Side-chain changes in a nanobody against a PVC group metallopeptidase family protein

The surface that this nanobody covers on its target, a metallopeptidase family protein from the PVC group, is made of two helical stretches and a neighbouring strand. It mixes alanines, larger aliphatic side chains and tyrosines with a few polar and charged groups.

Target sequence: MAIDWYNLADQEVAAVYAALPSDLRACLASLAVTLESRPTSDEQLEEGDDEDLLGLFVGASFAEVADEAEPLPSAIRLFVENLRDEAEDDPARFRQEVRDTLLHELGHYLGLDEDGLTERGL

Starting nanobody sequence: QLQLVESGGGLVQAGGSMRLSCAASGTIFTLEVGWHRQAPGKQRELVAKIGLALTNYDDSVKGRFTISRDNTKNTVYLQMNSLKVEDTAVYYCAAKDYGADYWDYWGQGTQVTVSS

Co-folded model of the target and the binder:
């Protein structure tokens, strides 16, 4: 049976959001998440020589959204084909890669490091 | 007890544009939301669906319709461009839990009429 990797990623994004504490979840209301196939060649080069880019945060951080009248749109872009490659097409590993990547990029939006996310049960 | 209210429907000439809105009485943040339509004498059909990260469209509207959401307003939109007479229908907003086979919450519908 063919796996619908995009639907699987969307379900994992929803599961991550559902598990967030309510104060963090409220902070994400202005943040979009998008599922894309692969980064552009320029985007991939910016992230390094040997690592596929799995996700990318772009736009205003949470604090910047609060401080500006017209903040830049905030988005996390997840690169489904690179996530599949990292997971070697294993669905359980793919869900883990989606989760890990999403939480990393959420940290950028929220201005939190891994310790800050862990302190909030993430 | 989530309530959905559609607005924005009306009469439009073929080739025109219209935006429908679906306002929710509570958070739709963790729900899938979809626009369905029912033309006279036909069965209700899913037109577009939006999750947290994924959108899906019926083939008949791809490239012409865009679904979007504004979680701060608990509102989902359907931007309809290049409208055709066959787009004439009652449009319903619906929501469901992720992975559910059925839509639990329905609006009352808004009429879209495309004249030639």
């Amino acid at each position: 049976m063919a796996i619908d990797w995009y639907n699987l990623a969307d379900q994992e994004v929803a599961a991550v959001y559902a598990a967030l504490p309510s104060d963090l979840r409220a902070c994400l209301a202005s943040l979009a998440v998008t599922l894309e196939s692969r980064p552009t060649s320029d985007e991939q080069l910016e992230e390094g020589d040997d690592e596929d880019l799995l996700g990318l945060f772009v736009g205003a951080s949470f604090a910047e959204v609060a401080d500006e009248a017209e903040p830049l749109p905030s988005a996390i872009r997840l690169f489904v084909e690179n996530l599949r490659d990292e997971a070697e097409d294993d669905p359980a590993r793919f869900r883990q890669e989606v989760r890990d990547t999403l939480l990393h990029e959420l940290g950028h939006y929220l201005g939190l490091d891994e310790d800050g996310l862990t302190e909030r049960g993430l | 007890q989530l309530q959905l209210v559609e607005s924005g429907g009306g009469l439009v000439q073929a080739g025109g544009s219209m935006r429908l809105s679906c306002a929710a009485s509570g958070t739709i943040f963790t729900l899938e939301v979809g626009w369905h339509r029912q033309a006279p004498g036909k069965q209700r059909e899913l037109v577009a669906k939006i999750g947290l990260a994924l959108t899906n469209y019926d083939d008949s509207v791809k490239g012409r319709f865009t679904i979007s959401r504004d979680n701060t307003k608990n509102t989902v939109y359907l931007q309809m461009n290049s409208l055709k007479v066959e787009d004439t229908a009652v449009y319903y907003c619906a929501a469901k839990d992720y992975g559910a086979d059925y839509w639990d919450y329905w609006g009352q519908g808004t009429q879209v009429t495309v004249s030639s």

Every structure and every effect on binding described here comes from computation, not experiment. Residues are numbered sequentially along each chain, not by an antibody scheme. Each variant is made from the best design so far, called the template, and is compared with it.

The first variant combines F29V in CDR1 with G51A in CDR2. Binder F29 rests against target Y17 and R25, while G51 only grazes target D10. The pair gives a much worse predicted binder. No reliable pose emerges, so there are no new contacts to read. Valine may be too short, or the added methyl may crowd CDR2, but the two effects cannot be separated.

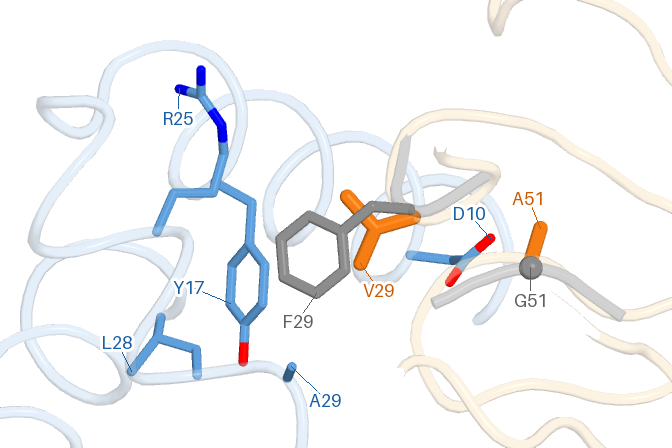
F29V and G51A laid onto the template's pose, with old side chains gray, new ones orange, and target D10, Y17, R25, L28 and A29 blue. The close-ups each come from a single predicted structure, whose polar contacts are dashed; the text counts only contacts that most of the models share.

K49R changes a CDR2 lysine that has no steady partner on the target. Computed against the template, the outcome is positive for binding. R49 forms a salt bridge with target D10, and binder E32 no longer sits close to that like charge. The broad guanidinium group probably reaches the carboxylate more easily than lysine does. K49R is carried forward.

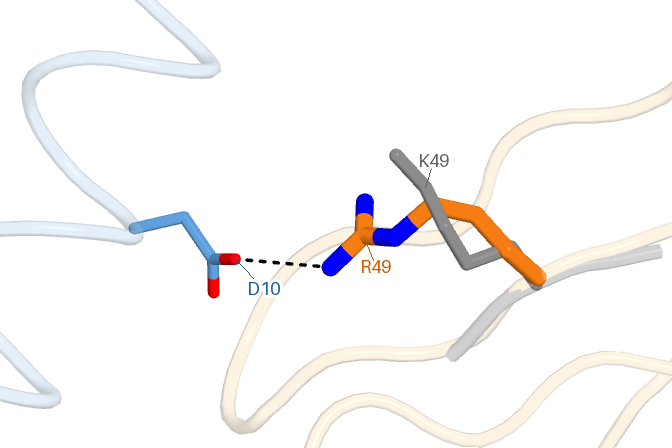
K49R beside target D10.

L54I alters a CDR2 leucine that lies against target Y6, N7, D10 and L35 and hydrogen-bonds to D10 through its backbone. Placed in the template, it shifts predicted binding sharply for the worse. I54 keeps the backbone bond but loses N7 and L35, and binder R49 trades its salt bridge for a hydrogen bond to target N7. Branching nearer the backbone seems to fit this patch poorly.

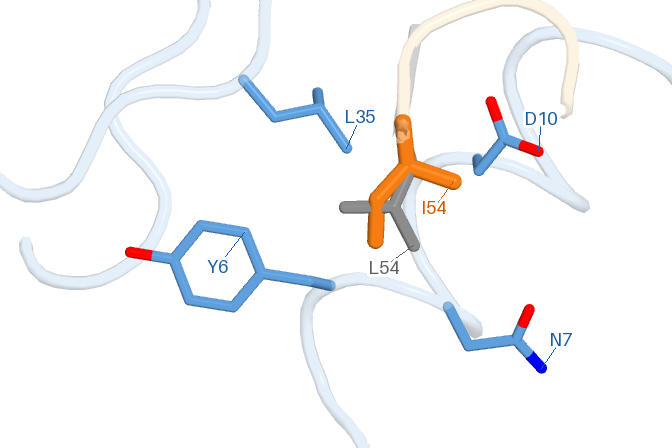
L54I with target Y6, N7, D10 and L35.

Y98G removes a CDR3 ring that leans on target D10 and A14. The result is a far worse binder in the model, with no dependable pose. Glycine presumably leaves that part of the helix uncovered and may also loosen the loop.

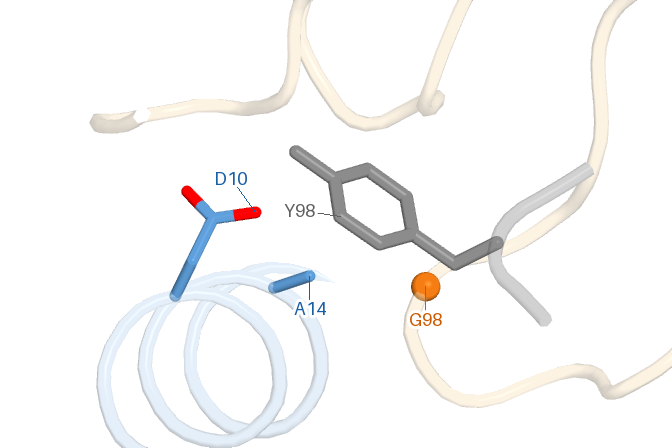
Y98G near target D10 and A14.

Y98E puts an acid in place of the same tyrosine, over target D10 and A14. The computed outcome is negative for binding. E98 still touches A14, but it brings its charge close to D10, and the salt bridge from binder R49 disappears. Repulsion between the carboxylates is the likely cost.

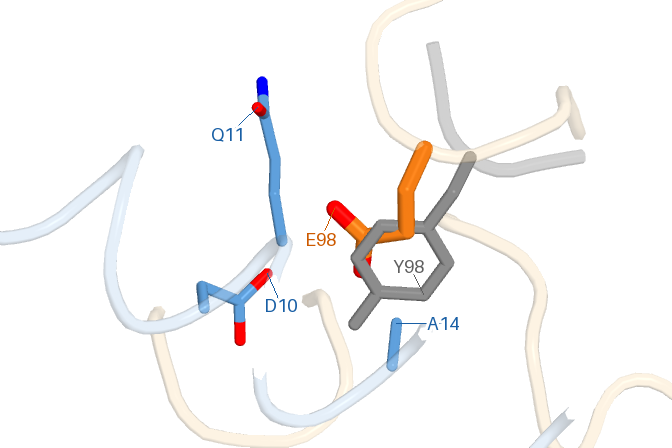
Y98E with target D10, Q11 and A14.

L52V and Y98V come together. Binder L52, in CDR2, covers target V13, A14 and Y17 and bonds to D10 through its backbone, while Y98 meets target D10 and A14. In the template, the pair shifts predicted binding favorably. V52 keeps the leucine's contacts, V98 adds target Q11, and binder T30 settles against target Y17 and A18. Binder R49 loses its salt bridge, and framework N71 leaves target A29. Smaller side chains may let the loops sit closer to the helix, though neither change can take the credit alone. Both are carried forward.

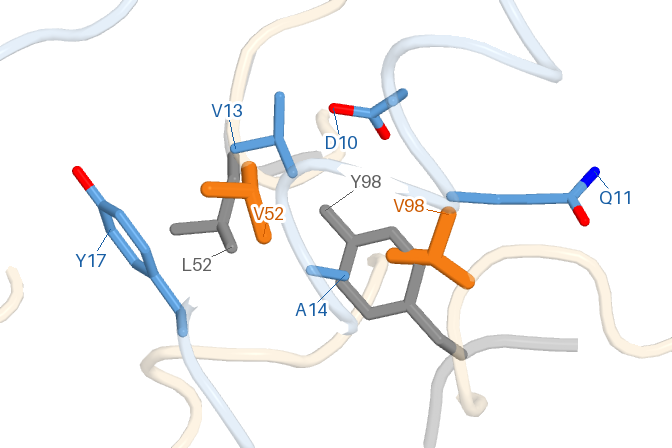
L52V and Y98V with target D10, Q11, V13, A14 and Y17.

A53F enlarges a CDR2 alanine that nestles against target V33 and L35, with backbone hydrogen bonds to D10 and L35. It makes a much worse predicted binder, which cannot be placed with confidence. There is probably no room for a ring where the binder's backbone runs so close to both helix and strand.

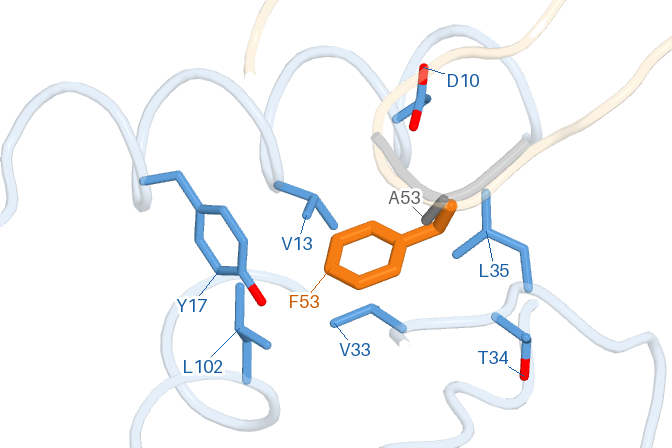
A53F laid onto the template's pose, among target residues including D10, V13, V33 and L35.

V98R replaces the valine that contacts target D10, Q11 and A14. Against the template, the computed effect is strongly negative. R98 gains a salt bridge with target D10 and a hydrogen bond to N7, but it gives up Q11, and binder A53 loses its backbone bond to target L35. Accommodating the long side chain may disturb CDR2 by more than the charge pair repays.

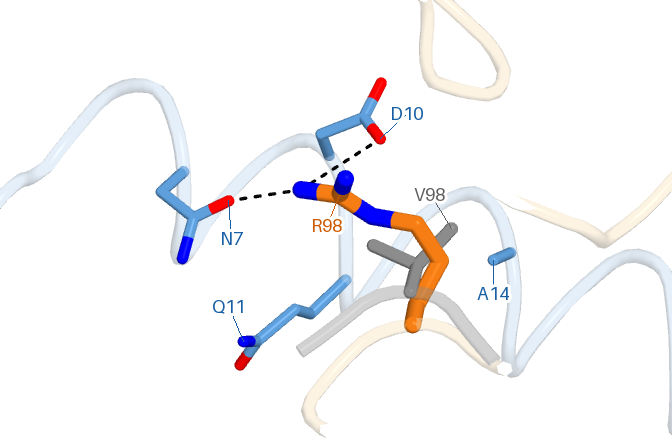
V98R with target N7, D10, Q11 and A14.

V52K and L54K put lysines where binder V52 covers target V13, A14 and Y17 and binder L54 covers target Y6, D10 and L35. Together they move modelled binding far in the unfavorable direction. The pose is unresolved. Burying charges against largely nonpolar surface is a plausible cause, though either change could dominate.

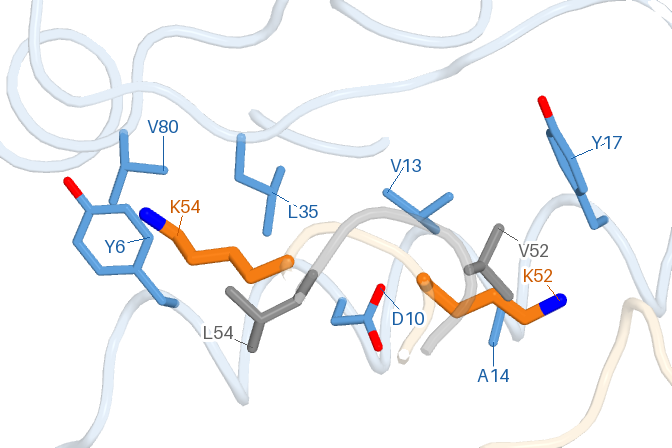
V52K and L54K laid onto the template's pose, near target Y6, D10, V13, A14, Y17 and L35.

L54W tries a large ring in place of the leucine on target Y6, D10 and L35. The prediction is a far worse binder. W54 retains those partners and also reaches target D4 and N7, while binder T30 slips off target A18. The bulk may tilt the nanobody, so that touching more residues locally means a poorer fit overall.

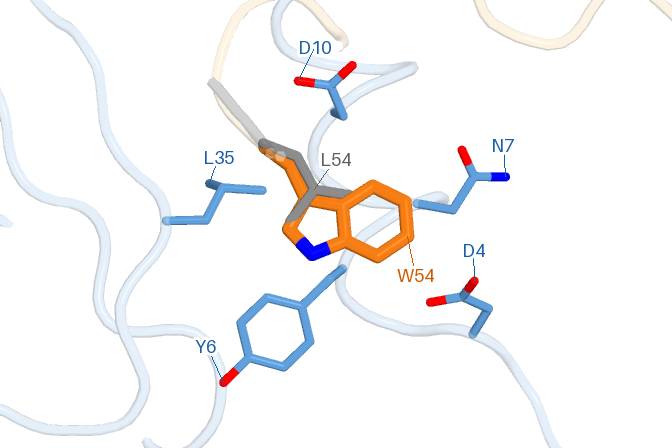
L54W with target D4, Y6, N7, D10 and L35.

T30G strips the side chain from the CDR1 threonine that sits on target Y17 and A18. The calculation comes out heavily negative for binding. G30 merely brushes target A14, and the backbone bond between binder A53 and target L35 is lost. Threonine appears to supply packing that also steadies the neighbouring loop.

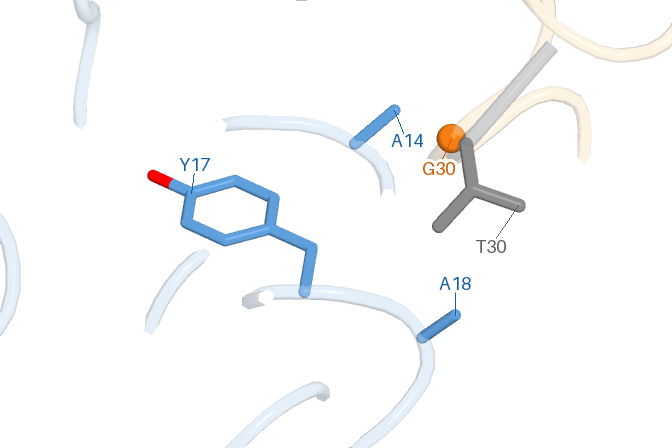
T30G with target A14, Y17 and A18.

T30R exchanges the same threonine, on target Y17 and A18, for a long cation. In the template, it lowers expected binding greatly. R30 keeps A18, loses Y17 and approaches target R25. Lost packing and repulsion between the arginines probably both contribute.

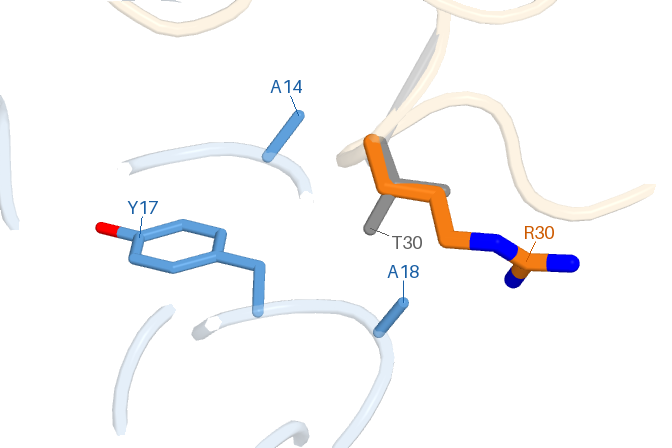
T30R with target A14, Y17 and A18.

R49K and L54Y are paired next. Binder R49 by now only skims target N7, whereas L54 lies on target Y6, D10 and L35. This is a much worse binder by prediction. K49 finds no steady contact, Y54 keeps the packing but loses the backbone bond to target D10, and binder T30 leaves target A18. The tyrosine is the likelier culprit, given the result with tryptophan, but it is not isolated here.

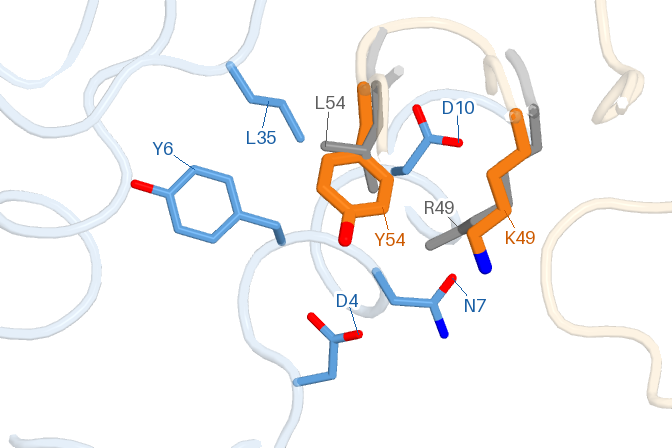
L54Y and R49K with target D4, Y6, N7, D10 and L35.

A53M with V98Y changes both the alanine against target V33 and L35 and the valine against target D10, Q11 and A14. The computed outcome is strongly negative, and no trustworthy pose results. Earlier templates accommodate Y98, which suggests crowding by the methionine, although the tyrosine may add to the loss.

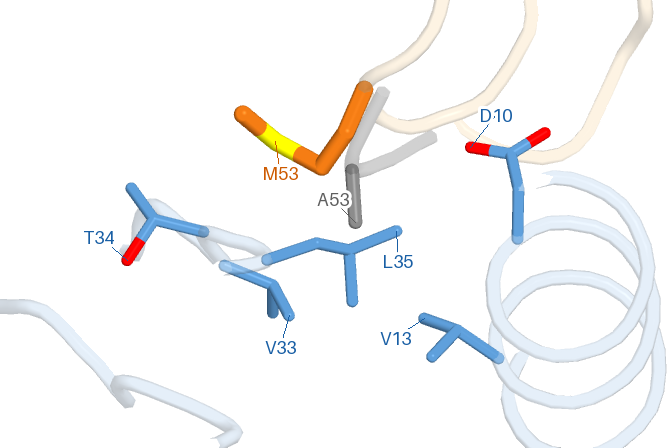
A53M with target D10, V13, V33, T34 and L35.

A53P acts on that alanine alone, whose backbone bonds to target D10 and L35. Placed in the template, it shifts predicted binding steeply downward and leaves the pose uncertain. Proline has no amide hydrogen to donate and restricts the backbone, so it probably disrupts this hydrogen bonding.

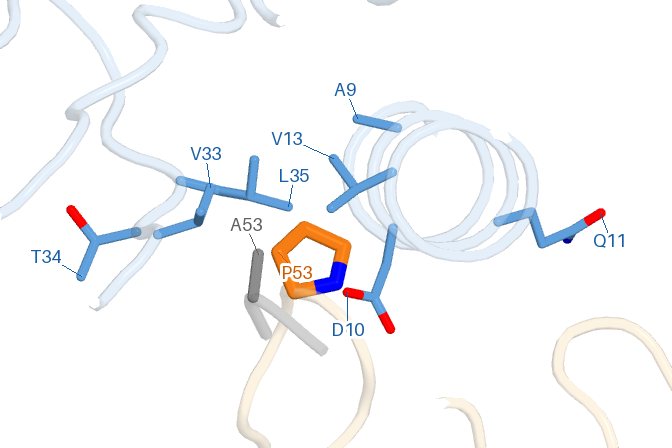
A53P laid onto the template's pose, among target residues including D10, V13, V33 and L35.

L54Y and V98A replace the leucine on target Y6, D10 and L35 and the valine on target D10, Q11 and A14. The model gives a far worse binder. Y54 picks up target N7 but loses L35, A98 hardly reaches target A14, and binder A53 loses its backbone bond to L35. Too much bulk at one site and too little at the other may both matter.

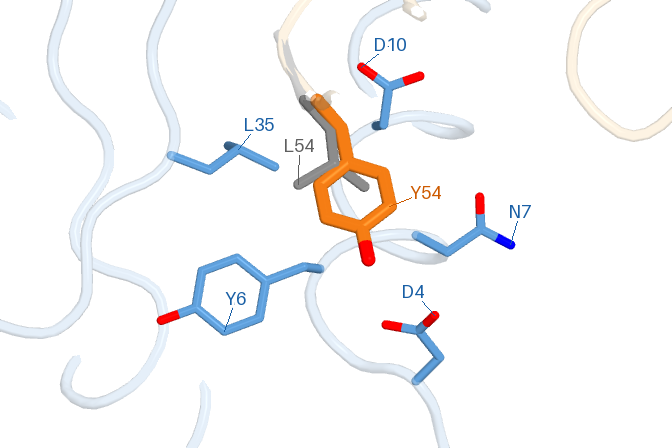
L54Y with target D4, Y6, N7, D10 and L35.

V52W and L54F bring aromatic rings to the valine over target V13, A14 and Y17 and the leucine over target Y6, D10 and L35. Computed against the template, they are very unfavorable for binding. No convincing pose is found. The rings plausibly hold CDR2 away from the helix, but their separate shares are unknown.

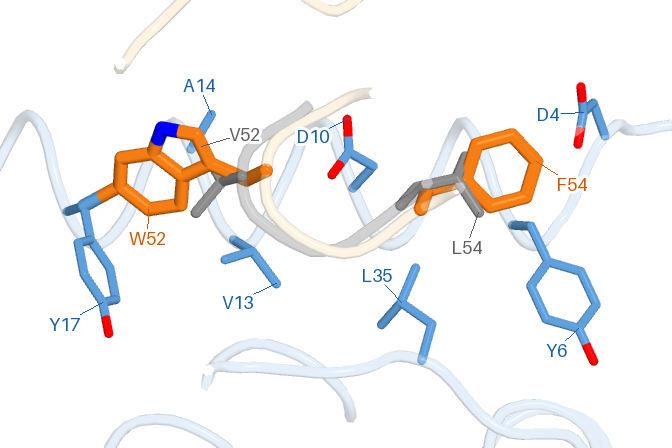
V52W and L54F with target Y6, D10, V13, A14, Y17 and L35.

F29L swaps the CDR1 ring that rests on target Y17, R25 and L28 for an aliphatic side chain. In the template, it shifts predicted binding favorably. L29 keeps the same partners, and binder N71 regains its contact with target A29. Leucine may fill the space with less crowding, letting the framework draw closer. F29L is carried forward.

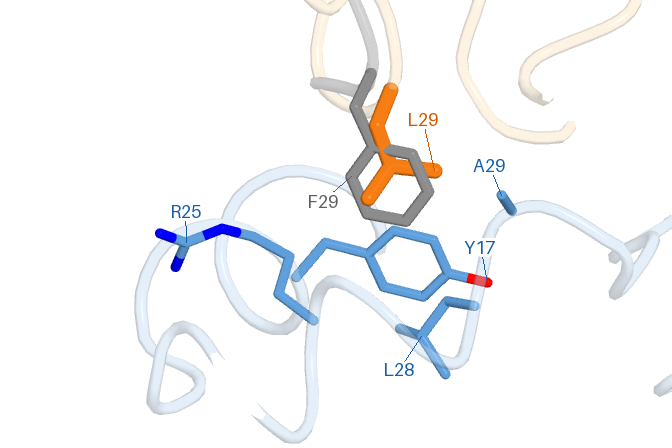
F29L with target Y17, R25, L28 and A29.

L29M puts an unbranched chain in place of that leucine on target Y17, R25 and L28. There is essentially no change in predicted binding. M29 holds these contacts and adds target A29, a gain perhaps offset by the cost of ordering a more flexible side chain. The template keeps leucine.

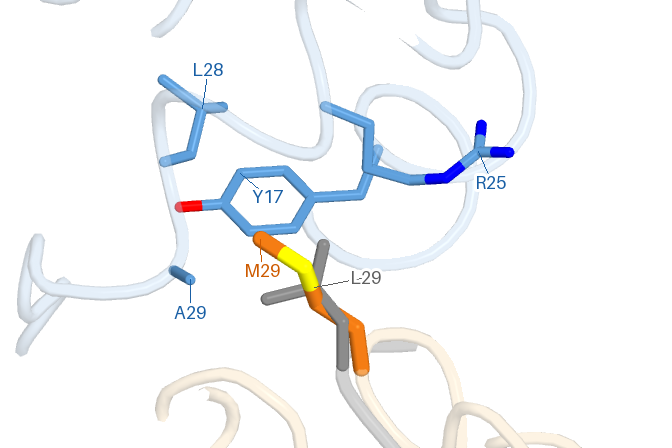
L29M with target Y17, R25, L28 and A29.

The best design overall carries F29L, K49R, L52V and Y98V. It is predicted to bind far better than the starting nanobody, and its interface is modelled with confidence.

Final nanobody sequence: QLQLVESGGGLVQAGGSMRLSCAASGTILTLEVGWHRQAPGKQRELVARIGVALTNYDDSVKGRFTISRDNTKNTVYLQMNSLKVEDTAVYYCAAKDVGADYWDYWGQGTQVTVSS

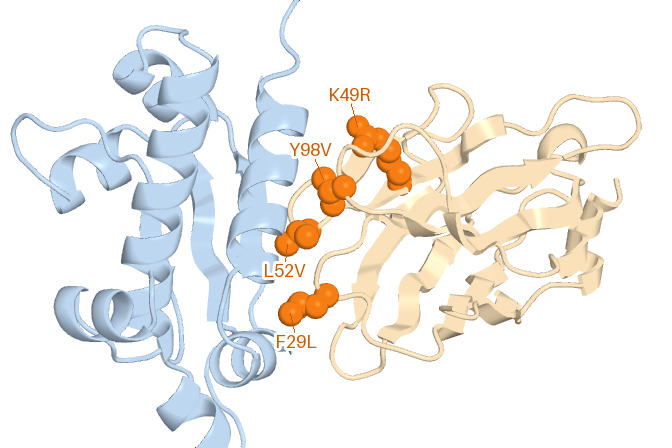
The whole final complex, with the target pale blue, the binder pale orange and the side chains that differ from the start as orange spheres.

The predictions favor a compact, nonpolar CDR2 whose backbone at binder positions 52 to 54 hydrogen-bonds to target D10. Valine at 52 suits target V13, A14 and Y17, though it is tested only alongside Y98V. Position 53 favors alanine against target V33 and L35, and position 54 favors leucine between target Y6 and L35. Every variant that puts an aromatic ring, lysine, methionine or proline in this stretch fares much worse, as does even isoleucine at 54.

Around that core, the models prefer leucine or methionine at binder position 29 for target Y17, R25 and L28, threonine at 30 for target Y17 and A18, and valine at 98 for target D10, Q11 and A14. Arginine at binder position 49 helps when introduced, but its salt bridge does not persist in the final design. The changes to avoid are glycine at 30 or 98, arginine at 30 near target R25, and either charge at 98, even one that pairs with D10. Predicted binding to this surface is best with modestly sized, mostly nonpolar side chains that let the binder's backbone come close.